# Lecture notes: a nanobody on the strands of plastid ribosomal protein bL21c

The surface covered by this binder is mostly a patch of neighboring strands. It offers exposed aromatic rings, a cluster of basic side chains, a few acidic ones, and stretches of backbone able to hydrogen-bond. The target is the large ribosomal subunit protein bL21c from Pavlovaceae, a component of the plastid ribosome. The binder is a nanobody, which reaches the patch with its three CDR loops and part of its framework.

Every structure and outcome below was computed, not measured, so whether any of these designs really binds is unknown.

Target sequence: MNYAIVEACGKQYWFEPGFFYEVDRLVGTEPGDKISFNKILLVREGETSKLGKPCLKDITVNATVMRHSLDKKVVVFKMRPKKRSRFKTGFRRKITRIHIDSIT

Starting nanobody: QVQLQESGGGLVQPGGSLRLSCAASGSFSSDYYFGWYRQAPGKQREQVATIDDDGYIFYADSVKGRFTISRDNAKNTVYLQMNSLKPEDTAVYYCNAYLPGRFRRRDASWGQGTQVTVSS

Here is the predicted structure of the unmutated complex.
């Protein structure tokens, strides 16, 4: 199994080539854009691993922006006795769906 | 757990066509992403095509213009139409389903695979 642990926007992601992932919105990108992640913390190739100190400088994770969207709503129910409105309070995170093209 | 069963593989001459099907059953959701992956003897499994829950598609460069992935949510089935087949397309083809997690893939399931052989 080949994968990389990548730091982006203060979060760590486990990216495997050939799969879609959802990340926090990548501002300034459009569908079709090619992007690269350069903060690579760890790379696994088969049974061998390389750990960054703190990052691996020779490794890049390449991805393609697929689209921007909102995550599923997080429904917050109030403990108050009803009332009137069955309206639920929700918010949805801004996300970007990407395809991981390669780890080079 | 979603369960996947591939079908439609076989022996075909170069330039021929095959259509693979992947039937999903069990705990299925229209939120699943599906993909076709293949593995030739002595090689790592590689992506062929992936389709997300909204129908957005990614193709490996080696199959663009020749293969078409599609999904039919009403039948819980994913298809791979393979045209202009080449000997290099010979492999076991696997269907995969997963949910995109916040940090990694979730609920990943793989089919048993179906053999595609392209030979003169």
């Amino acid at each position: 199994m080949n994968y990389a642990i990548v730091e982006a926007c203060g979060k760590q992601y486990w990216f495997e080539p050939g799969f879609f992932y959802e990340v926090d919105r990548l501002v300034g990108t459009e569908p079709g854009d090619k992007i690269s992640f350069n903060k690579i913390l760890l790379v696994r190739e088969g049974e061998t691993s390389k750990l960054g100190k703190p990052c691996l400088k020779d490794i890049t994770v390449n991805a393609t922006v697929m689209r921007h969207s909102l995550d599923k709503k997080v429904v917050v129910f109030k403990m108050r006795p009803k009332k009137r409105s069955r309206f639920k309070t929700g918010f949805r995170r801004k996300i970007t769906r990407i395809h991981i093209d390669s780890i080079t | 757990q979603v369960q996947l069963q591939e079908s439609g593989g076989g022996l075909v001459q170069p330039g021929g066509s095959l259509r693979l099907s992947c039937a999903a059953s069990g705990s299925f959701s229209s939120d699943y992403y599906f993909g076709w992956y293949r593995q030739a003897p002595g090689k790592q499994r590689e992506q062929v095509a992936t389709i997300d829950d909204d129908g957005y598609i990614f193709y490996a460069d080696s199959v663009k213009g020749r293969f078409t992935i599609s999904r039919d949510n009403a039948k819980n089935t994913v298809y791979l139409q393979m045209n202009s087949l080449k000997p290099e397309d010979t492999a076991v083809y696997y269907c995969n389903a997963y949910l995109p997690g916040r940090f990694r893939r979730r609920d990943a399931s793989w089919g048993q695979g179906t053999q595609v052989t392209v030979s003169s």

In the starting model, the binder's Phe58 packed on the target's Phe20, Met66 and His99. Asp52, Asp53 and Asp54 faced the target's Arg67 and Arg97, while Arg105 paired with its Glu16. From the framework, the side chains of Tyr37 and Gln47 hydrogen-bonded to the backbone of target Gly18. Each variant below was compared with the parent, the best design so far.

## The tip of CDR3 and the end of CDR2

The first variant combined Ile57 to Thr in CDR2 with Phe103 to Tyr and Arg106 to Ile in CDR3. It was predicted to strengthen binding and became the parent. Tyr103 kept the packing on target Lys11 and Tyr13 and the backbone pairing with Trp14; Thr57 still only grazed Phe20 and Met66, and residue 106 had no steady contact. The contacts therefore do not explain the gain.

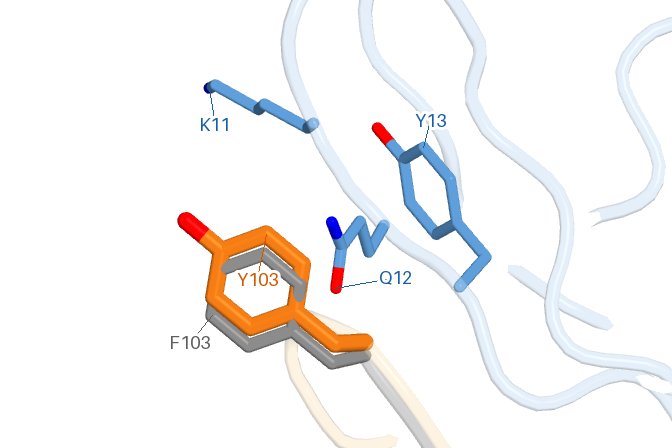
Binder residue 103 is shown before (gray) and after (orange) Phe103 to Tyr, beside target Lys11, Gln12 and Tyr13 (blue). The close-ups each come from a single predicted structure, whose polar contacts are dashed; the text counts only contacts that most of the models share.

## Three loops around Phe20

The next variant carried Asp31 to Glu, Tyr56 to Ser, Phe58 to Trp and Tyr98 to Gln. It was computed to be strongly unfavorable, and the parent stayed. Glu31 lost the salt bridge to target Lys72, Ser56 hardly met Arg67, and Trp58 kept Met66 but lost Phe20, Thr64 and His99. Gln98 still hydrogen-bonded to the backbone of Phe20. Tryptophan was probably too bulky for the place Phe58 had filled.

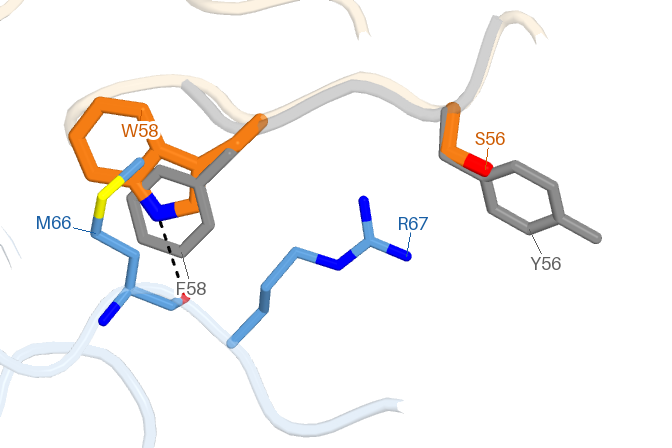
Phe58 to Trp and Tyr56 to Ser are drawn near target Met66 and Arg67, with the old binder laid onto the new pose.

Another variant joined Asp31 to Tyr, Asp53 to Ser, Phe58 to Leu and Tyr98 to Phe. These substitutions were predicted to be severely damaging, so the parent was unchanged. The model gave no reliable placement, leaving no new contacts to compare. Two acidic residues that had faced Lys72 and Arg97 were gone, which may have contributed.

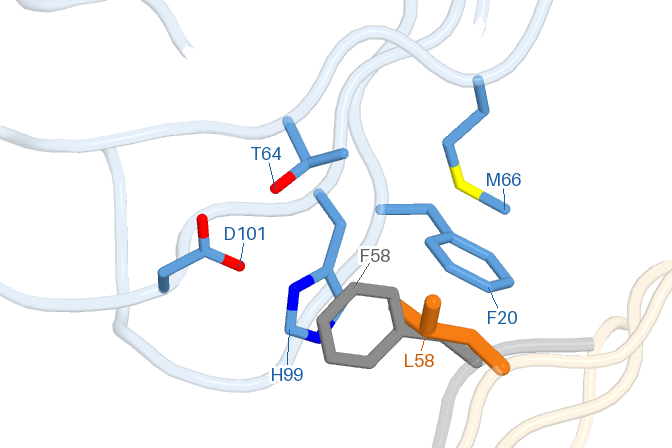
Phe58 to Leu is shown with target Phe20, Thr64, Met66, His99 and Asp101.

## The acidic side of CDR2

Here Asp53 to Glu was paired with Ala108 to Glu in CDR3. The pair was predicted to be advantageous, and this variant became the new parent. Asp53 had bridged to target Arg97 alone; Glu53 bridged to both Arg67 and Arg97, despite lying near the like-charged Glu22. Glu108 made only slight contact with Phe19, while the unchanged Arg105 gained a hydrogen bond to Tyr21. The longer acidic side chain plausibly reached the two arginines better.

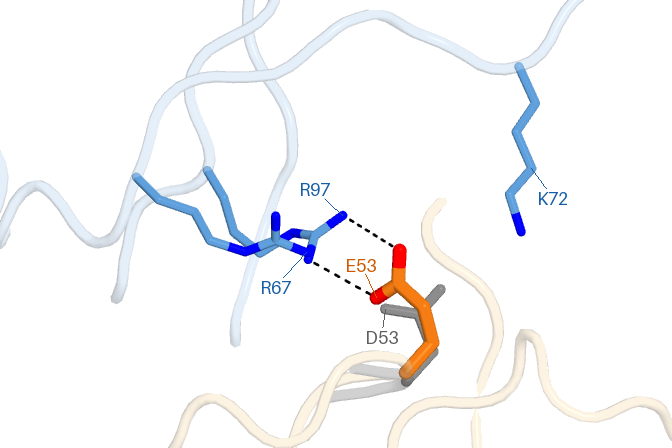
Asp53 to Glu is drawn beside target Arg67, Lys72 and Arg97.

Tyr33 to Phe, Asp52 to Ser, Tyr56 to Arg and Tyr98 to Met were then tried together. The result was a far poorer predicted binder, and the parent was retained. Phe33 still packed on target Phe20 and Arg97 but lost the hydrogen bonds to Glu22 and Arg97. Ser52 gave up salt bridges to Arg67 and Arg97, Arg56 moved from Arg67 to Met66, and Met98 lost its hydrogen bond to the backbone of Phe20. Losing negative charge beside two arginines was a likely part of the cost.

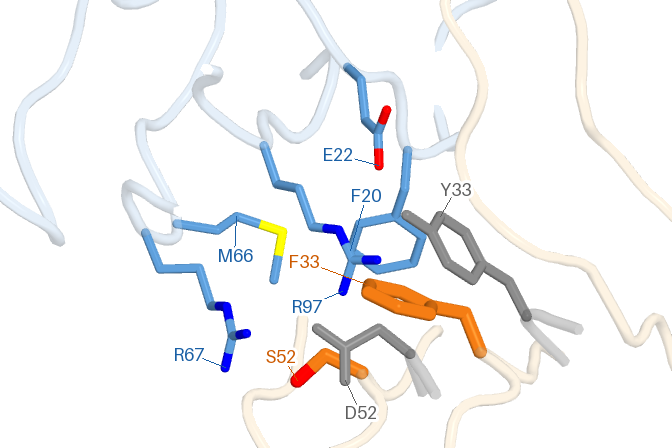
Tyr33 to Phe and Asp52 to Ser are shown with target Phe20, Glu22, Met66, Arg67 and Arg97.

## Where CDR1 and CDR3 meet Phe20 and Glu22

One variant changed Phe34 to Met in CDR1 and Pro100 to Ile in CDR3. It was predicted to weaken binding, and the parent stayed in place. Residue 34 had no steady target contact either way. Ile100 kept target Glu22 and added Phe20 and Tyr21, but Tyr33 lost its hydrogen bond to Glu22 and Asp52 its packing on Phe20. These mixed changes do not settle the cause.

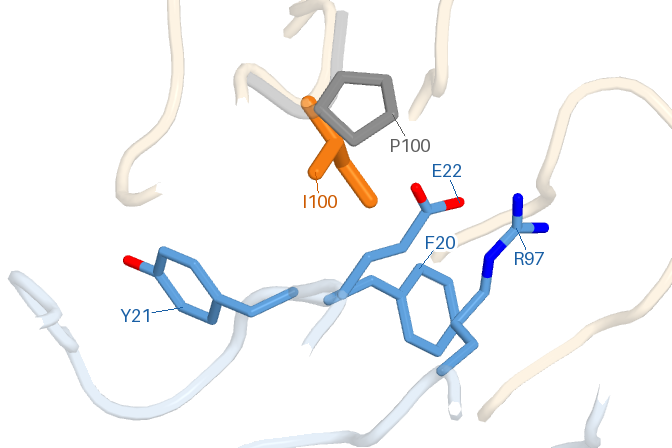
Pro100 to Ile is drawn with target Phe20, Tyr21, Glu22 and Arg97.

Tyr33 to Glu, Phe58 to Asn and Arg105 to His made up the following variant. Its binding was predicted to be much weaker, so the parent carried on. No dependable pose emerged, and the new contacts are unknown. A polar Asn58 would be expected to suit the Phe20, Met66 and His99 contacts less well than phenylalanine.

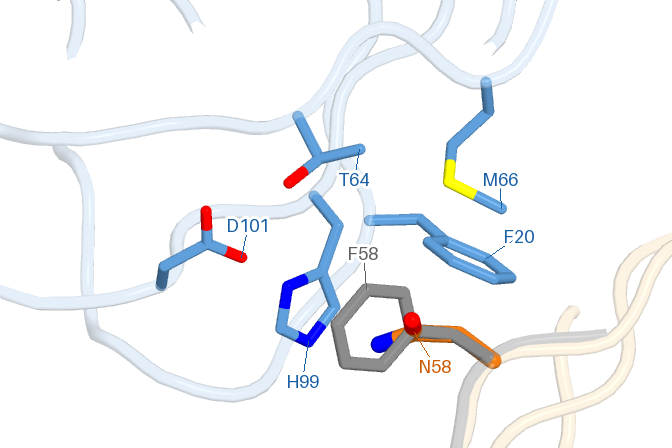
Phe58 to Asn is shown near target Phe20, Thr64, Met66, His99 and Asp101, with the variant laid onto the earlier design's pose.

Next came Tyr33 to Ser, Phe58 to Tyr and Arg105 to Ile. Together they were computed to be highly unfavorable, and the parent was kept. Tyr58 preserved the old packing and added a hydrogen bond to target Asp101. Ser33 only brushed Phe20, and Ile105 packed on Phe19 and Tyr21 without the salt bridge to Glu16 or the hydrogen bond to Tyr21. The lost charge pairing at Glu16 probably mattered.

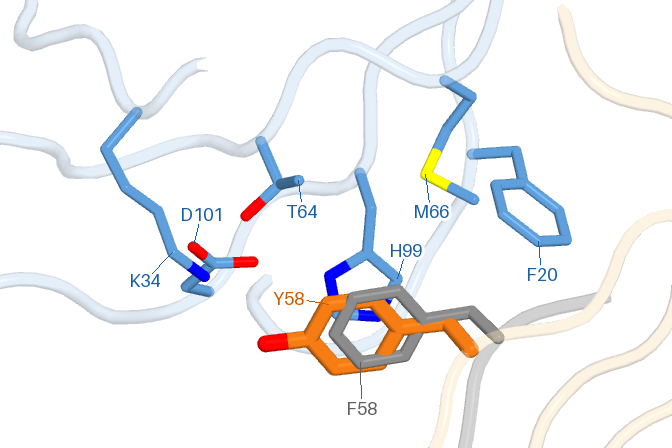
Phe58 to Tyr is drawn beside target Phe20, Lys34, Thr64, Met66, His99 and Asp101.

A further variant held Glu53 to Tyr, Thr57 to Val, Phe58 to Asp and Arg105 to His. It was a far poorer predicted binder than the parent, which remained. The whole pose shifted: Tyr53 turned to target Lys72, and Asp58 took up salt bridges with Arg67 and Arg97 but lost Phe20 and His99. His105 no longer paired with Glu16, and Val57 had no steady contact. New charge pairs at position 58 apparently did not make up for the lost packing and the other losses.

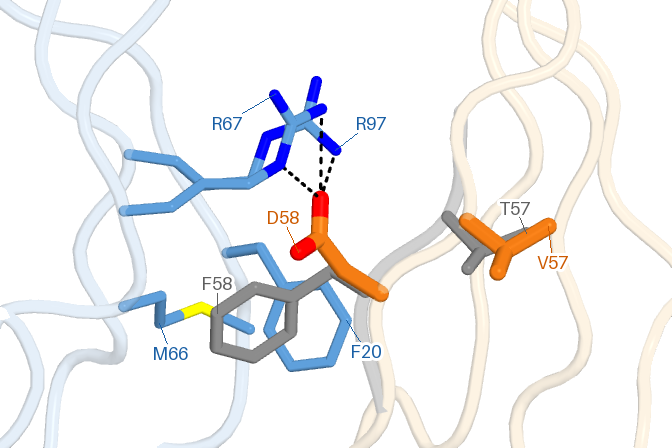
Phe58 to Asp and Thr57 to Val are shown with target Phe20, Met66, Arg67 and Arg97, the old binder being laid onto the new pose.

Tyr33 to Val, Thr57 to Ile, Phe58 to Tyr and Glu108 to Tyr were also combined. This set was predicted to weaken binding, and the parent held. Val33 kept target Phe20 but lost Arg97 and the hydrogen bonds; Tyr58 again kept its packing and reached Asp101. Ile57 barely met Met66, Tyr108 lost its faint touch on Phe19, and Pro100 lost Glu22. The contacts do not single out a cause.

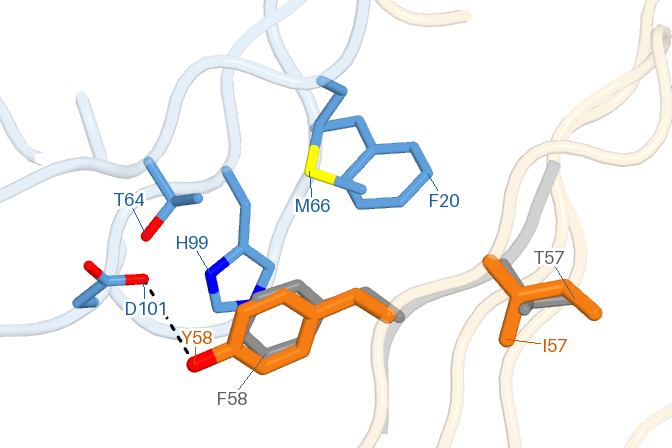
Phe58 to Tyr and Thr57 to Ile are drawn near target Phe20, Thr64, Met66, His99 and Asp101.

The next variant brought together Tyr33 to Ser, Phe34 to Met, Leu99 to Arg and Pro100 to Ile. It was a better predicted binder and became the parent. Ser33 gave up most of tyrosine's contacts, but Ile100 packed on target Phe20, Tyr21, Glu22 and Arg97, where Pro100 had met only Glu22. Residues 34 and 99 had no steady contact, and Glu53 lost its bridge to Arg67. The smaller serine may have left room for isoleucine, though the substitutions were not separated.

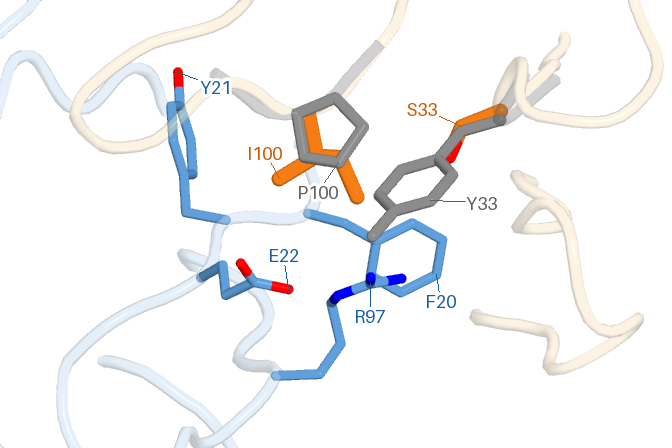
Pro100 to Ile and Tyr33 to Ser are shown with target Phe20, Tyr21, Glu22 and Arg97.

## The base of CDR3 and its arginines

Asn96 to His and Tyr98 to His were tested as a pair. They were predicted to be severely damaging, leaving the parent as it was. His96 gained packing on target Phe19, but His98 lost the hydrogen bond to the backbone of Phe20. Tyr37 also lost its contacts with Gly18 and Phe19, and Ile100 lost Glu22. The missing hydrogen bonds likely outweighed the extra packing.

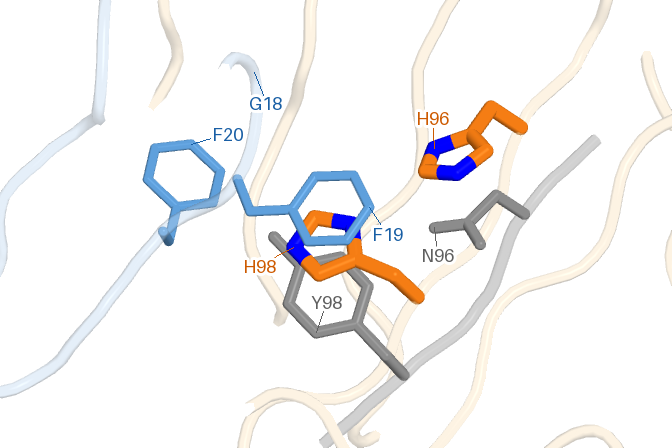
Tyr98 to His and Asn96 to His are drawn beside target Gly18, Phe19 and Phe20.

Tyr56 to Leu, Asn96 to Leu and Arg102 to Leu formed another variant. It was computed to be unfavorable, and the parent stayed. Leu102 removed a positive charge near target Lys11 and Arg93, but also the packing on Arg93. Leu56 exchanged Arg67 for Met66, and Leu96 packed on Phe19 while Trp110 let go of it. Relief from like charge evidently did not compensate for the other changes.

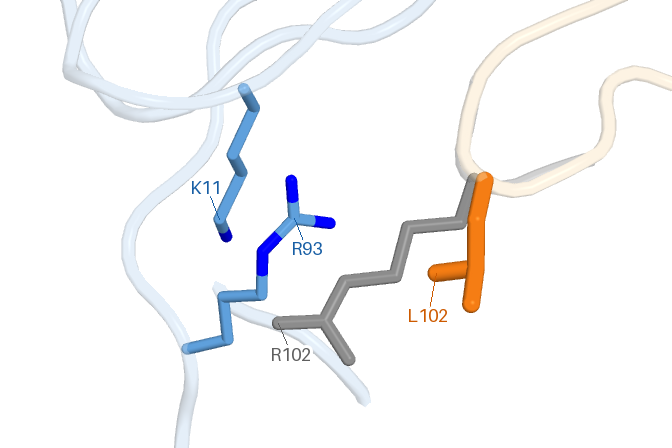
Arg102 to Leu is shown with target Lys11 and Arg93.

Four CDR3 substitutions followed: Ile100 to Pro, Arg104 to Tyr, Arg105 to Ile and Glu108 to Ala. Binding was predicted to weaken greatly, and the parent was kept. Pro100 lost target Tyr21 and Glu22, Tyr104 scarcely met Trp14, and Ala108 had no steady contact. Ile105 still packed on Phe19 and Tyr21 but could not bridge to Glu16, a probable contributor.

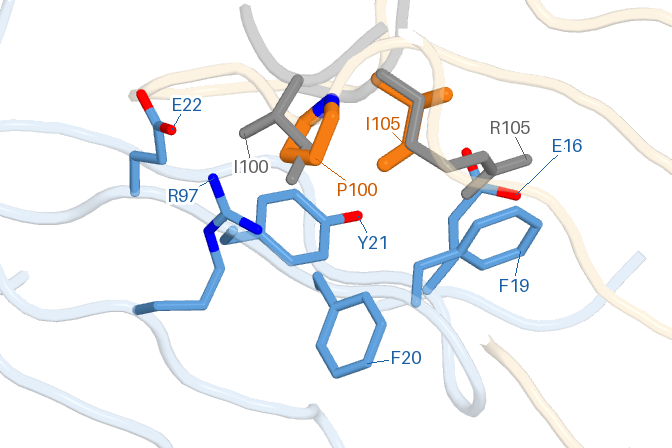
Ile100 to Pro and Arg105 to Ile are drawn with target Glu16, Phe19, Phe20, Tyr21, Glu22 and Arg97.

## CDR2 and CDR3 together

Asp52 to Met, Asp54 to Arg, Tyr56 to Arg and Gly101 to Pro were introduced at once. The variant was a far poorer predicted binder, and the parent was unchanged. It had no trustworthy pose. Two acids that had bridged to target Arg67 and Arg97 were gone, and the added arginines would be expected to repel that basic patch.

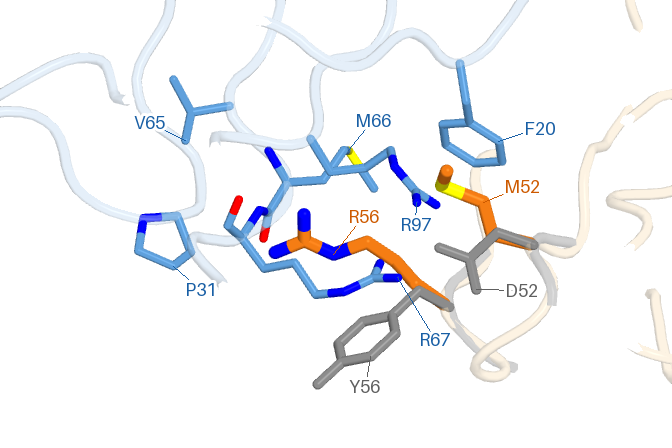
Asp52 to Met and Tyr56 to Arg are shown near target Phe20, Pro31, Val65, Met66, Arg67 and Arg97, with the variant laid onto the earlier design's pose.

Ile100 to Trp was then joined to Tyr103 to Ser. The pair was predicted to be strongly damaging, and the parent remained. Trp100 kept all four of isoleucine's target neighbors, and Ser103 kept Tyr13 and the backbone pairing with Trp14, losing Lys11. Phe58 lost Thr64 and Arg102 lost Arg93. Such modest changes do not account for so large a drop.

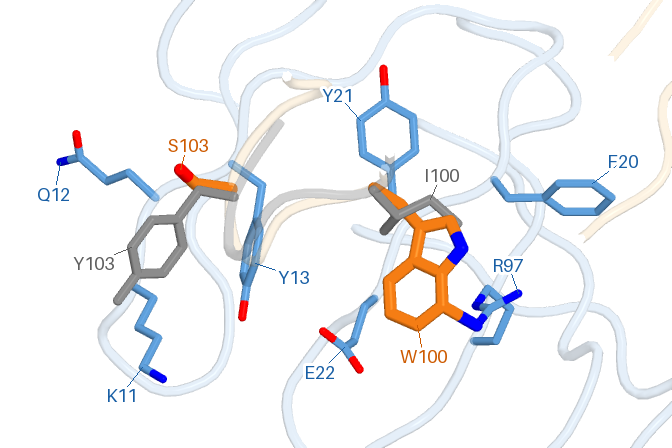
Ile100 to Trp and Tyr103 to Ser are drawn beside target Lys11, Gln12, Tyr13, Phe20, Tyr21, Glu22 and Arg97.

The last variant combined Tyr56 to Glu, Asn96 to Met and Arg105 to Tyr. It was computed to be very unfavorable, so the parent stood. Tyr105 hydrogen-bonded to target Glu16 but lost the salt bridge and Tyr21. Glu56 only grazed Arg67, Met96 gained Phe19, and the pose shifted, costing Tyr37 and Trp110 their packing on Phe19. An uncharged tyrosine was probably a weaker partner for Glu16 than arginine.

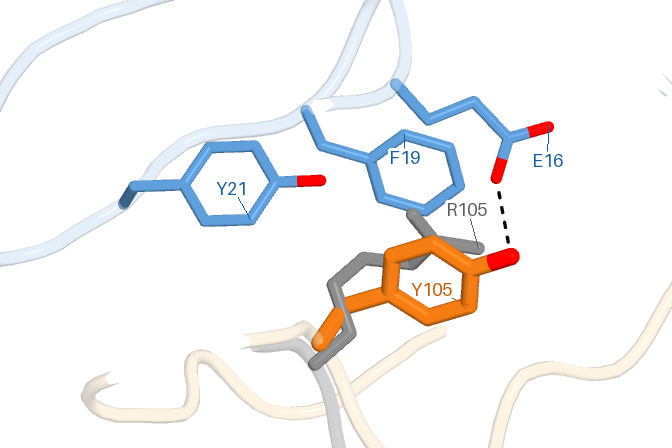
Arg105 to Tyr is shown with target Glu16, Phe19 and Tyr21.

The overall best was therefore the variant that introduced Ser33, Met34, Arg99 and Ile100, on top of Thr57, Tyr103, Ile106, Glu53 and Glu108. It was a far better predicted binder than the starting design.

Final nanobody: QVQLQESGGGLVQPGGSLRLSCAASGSFSSDYSMGWYRQAPGKQREQVATIDEDGYTFYADSVKGRFTISRDNAKNTVYLQMNSLKPEDTAVYYCNAYRIGRYRRIDESWGQGTQVTVSS

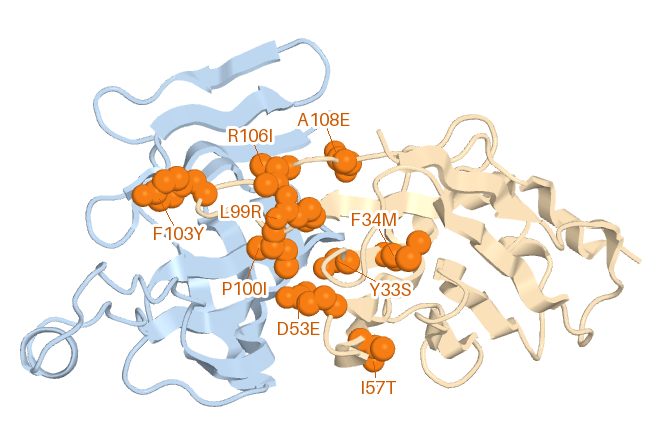
The whole final complex is shown with the target pale blue, the binder pale orange, and the side chains that differ from the start as orange spheres.

## What this surface wants from a binder

Substitutions always came in groups, so these lessons are what the predictions favor, not proof for any single position.

At position 58, the predictions favor phenylalanine against target Phe20, Met66 and His99. Groups containing Trp, Leu, Asn, Asp or Tyr there all did worse, even though Tyr kept the packing. Tyr98 is also best kept: it packs on Phe19 and hydrogen-bonds to the backbone of Phe20, and no group replacing it did well.

Facing Arg67 and Arg97, the binder wants acidic side chains at 52, 53 and 54, with glutamate favored at 53. Avoid neutral or basic replacements. Tyr56 belongs beside Arg67; every group that changed it fared worse. Across from Glu16, Arg105 looks important, since groups with His, Ile or Tyr there all lost ground.

Position 100 seems to suit a mid-sized hydrophobic residue, but isoleucine succeeded only alongside Ser33 and Arg99, so its benefit depends on context. Serine at 33 likewise appeared in both a better and a much worse group. Finally, keep the framework contacts of Tyr37 and Gln47 with Gly18, and judge a new contact by what the rest of the interface gives up for it.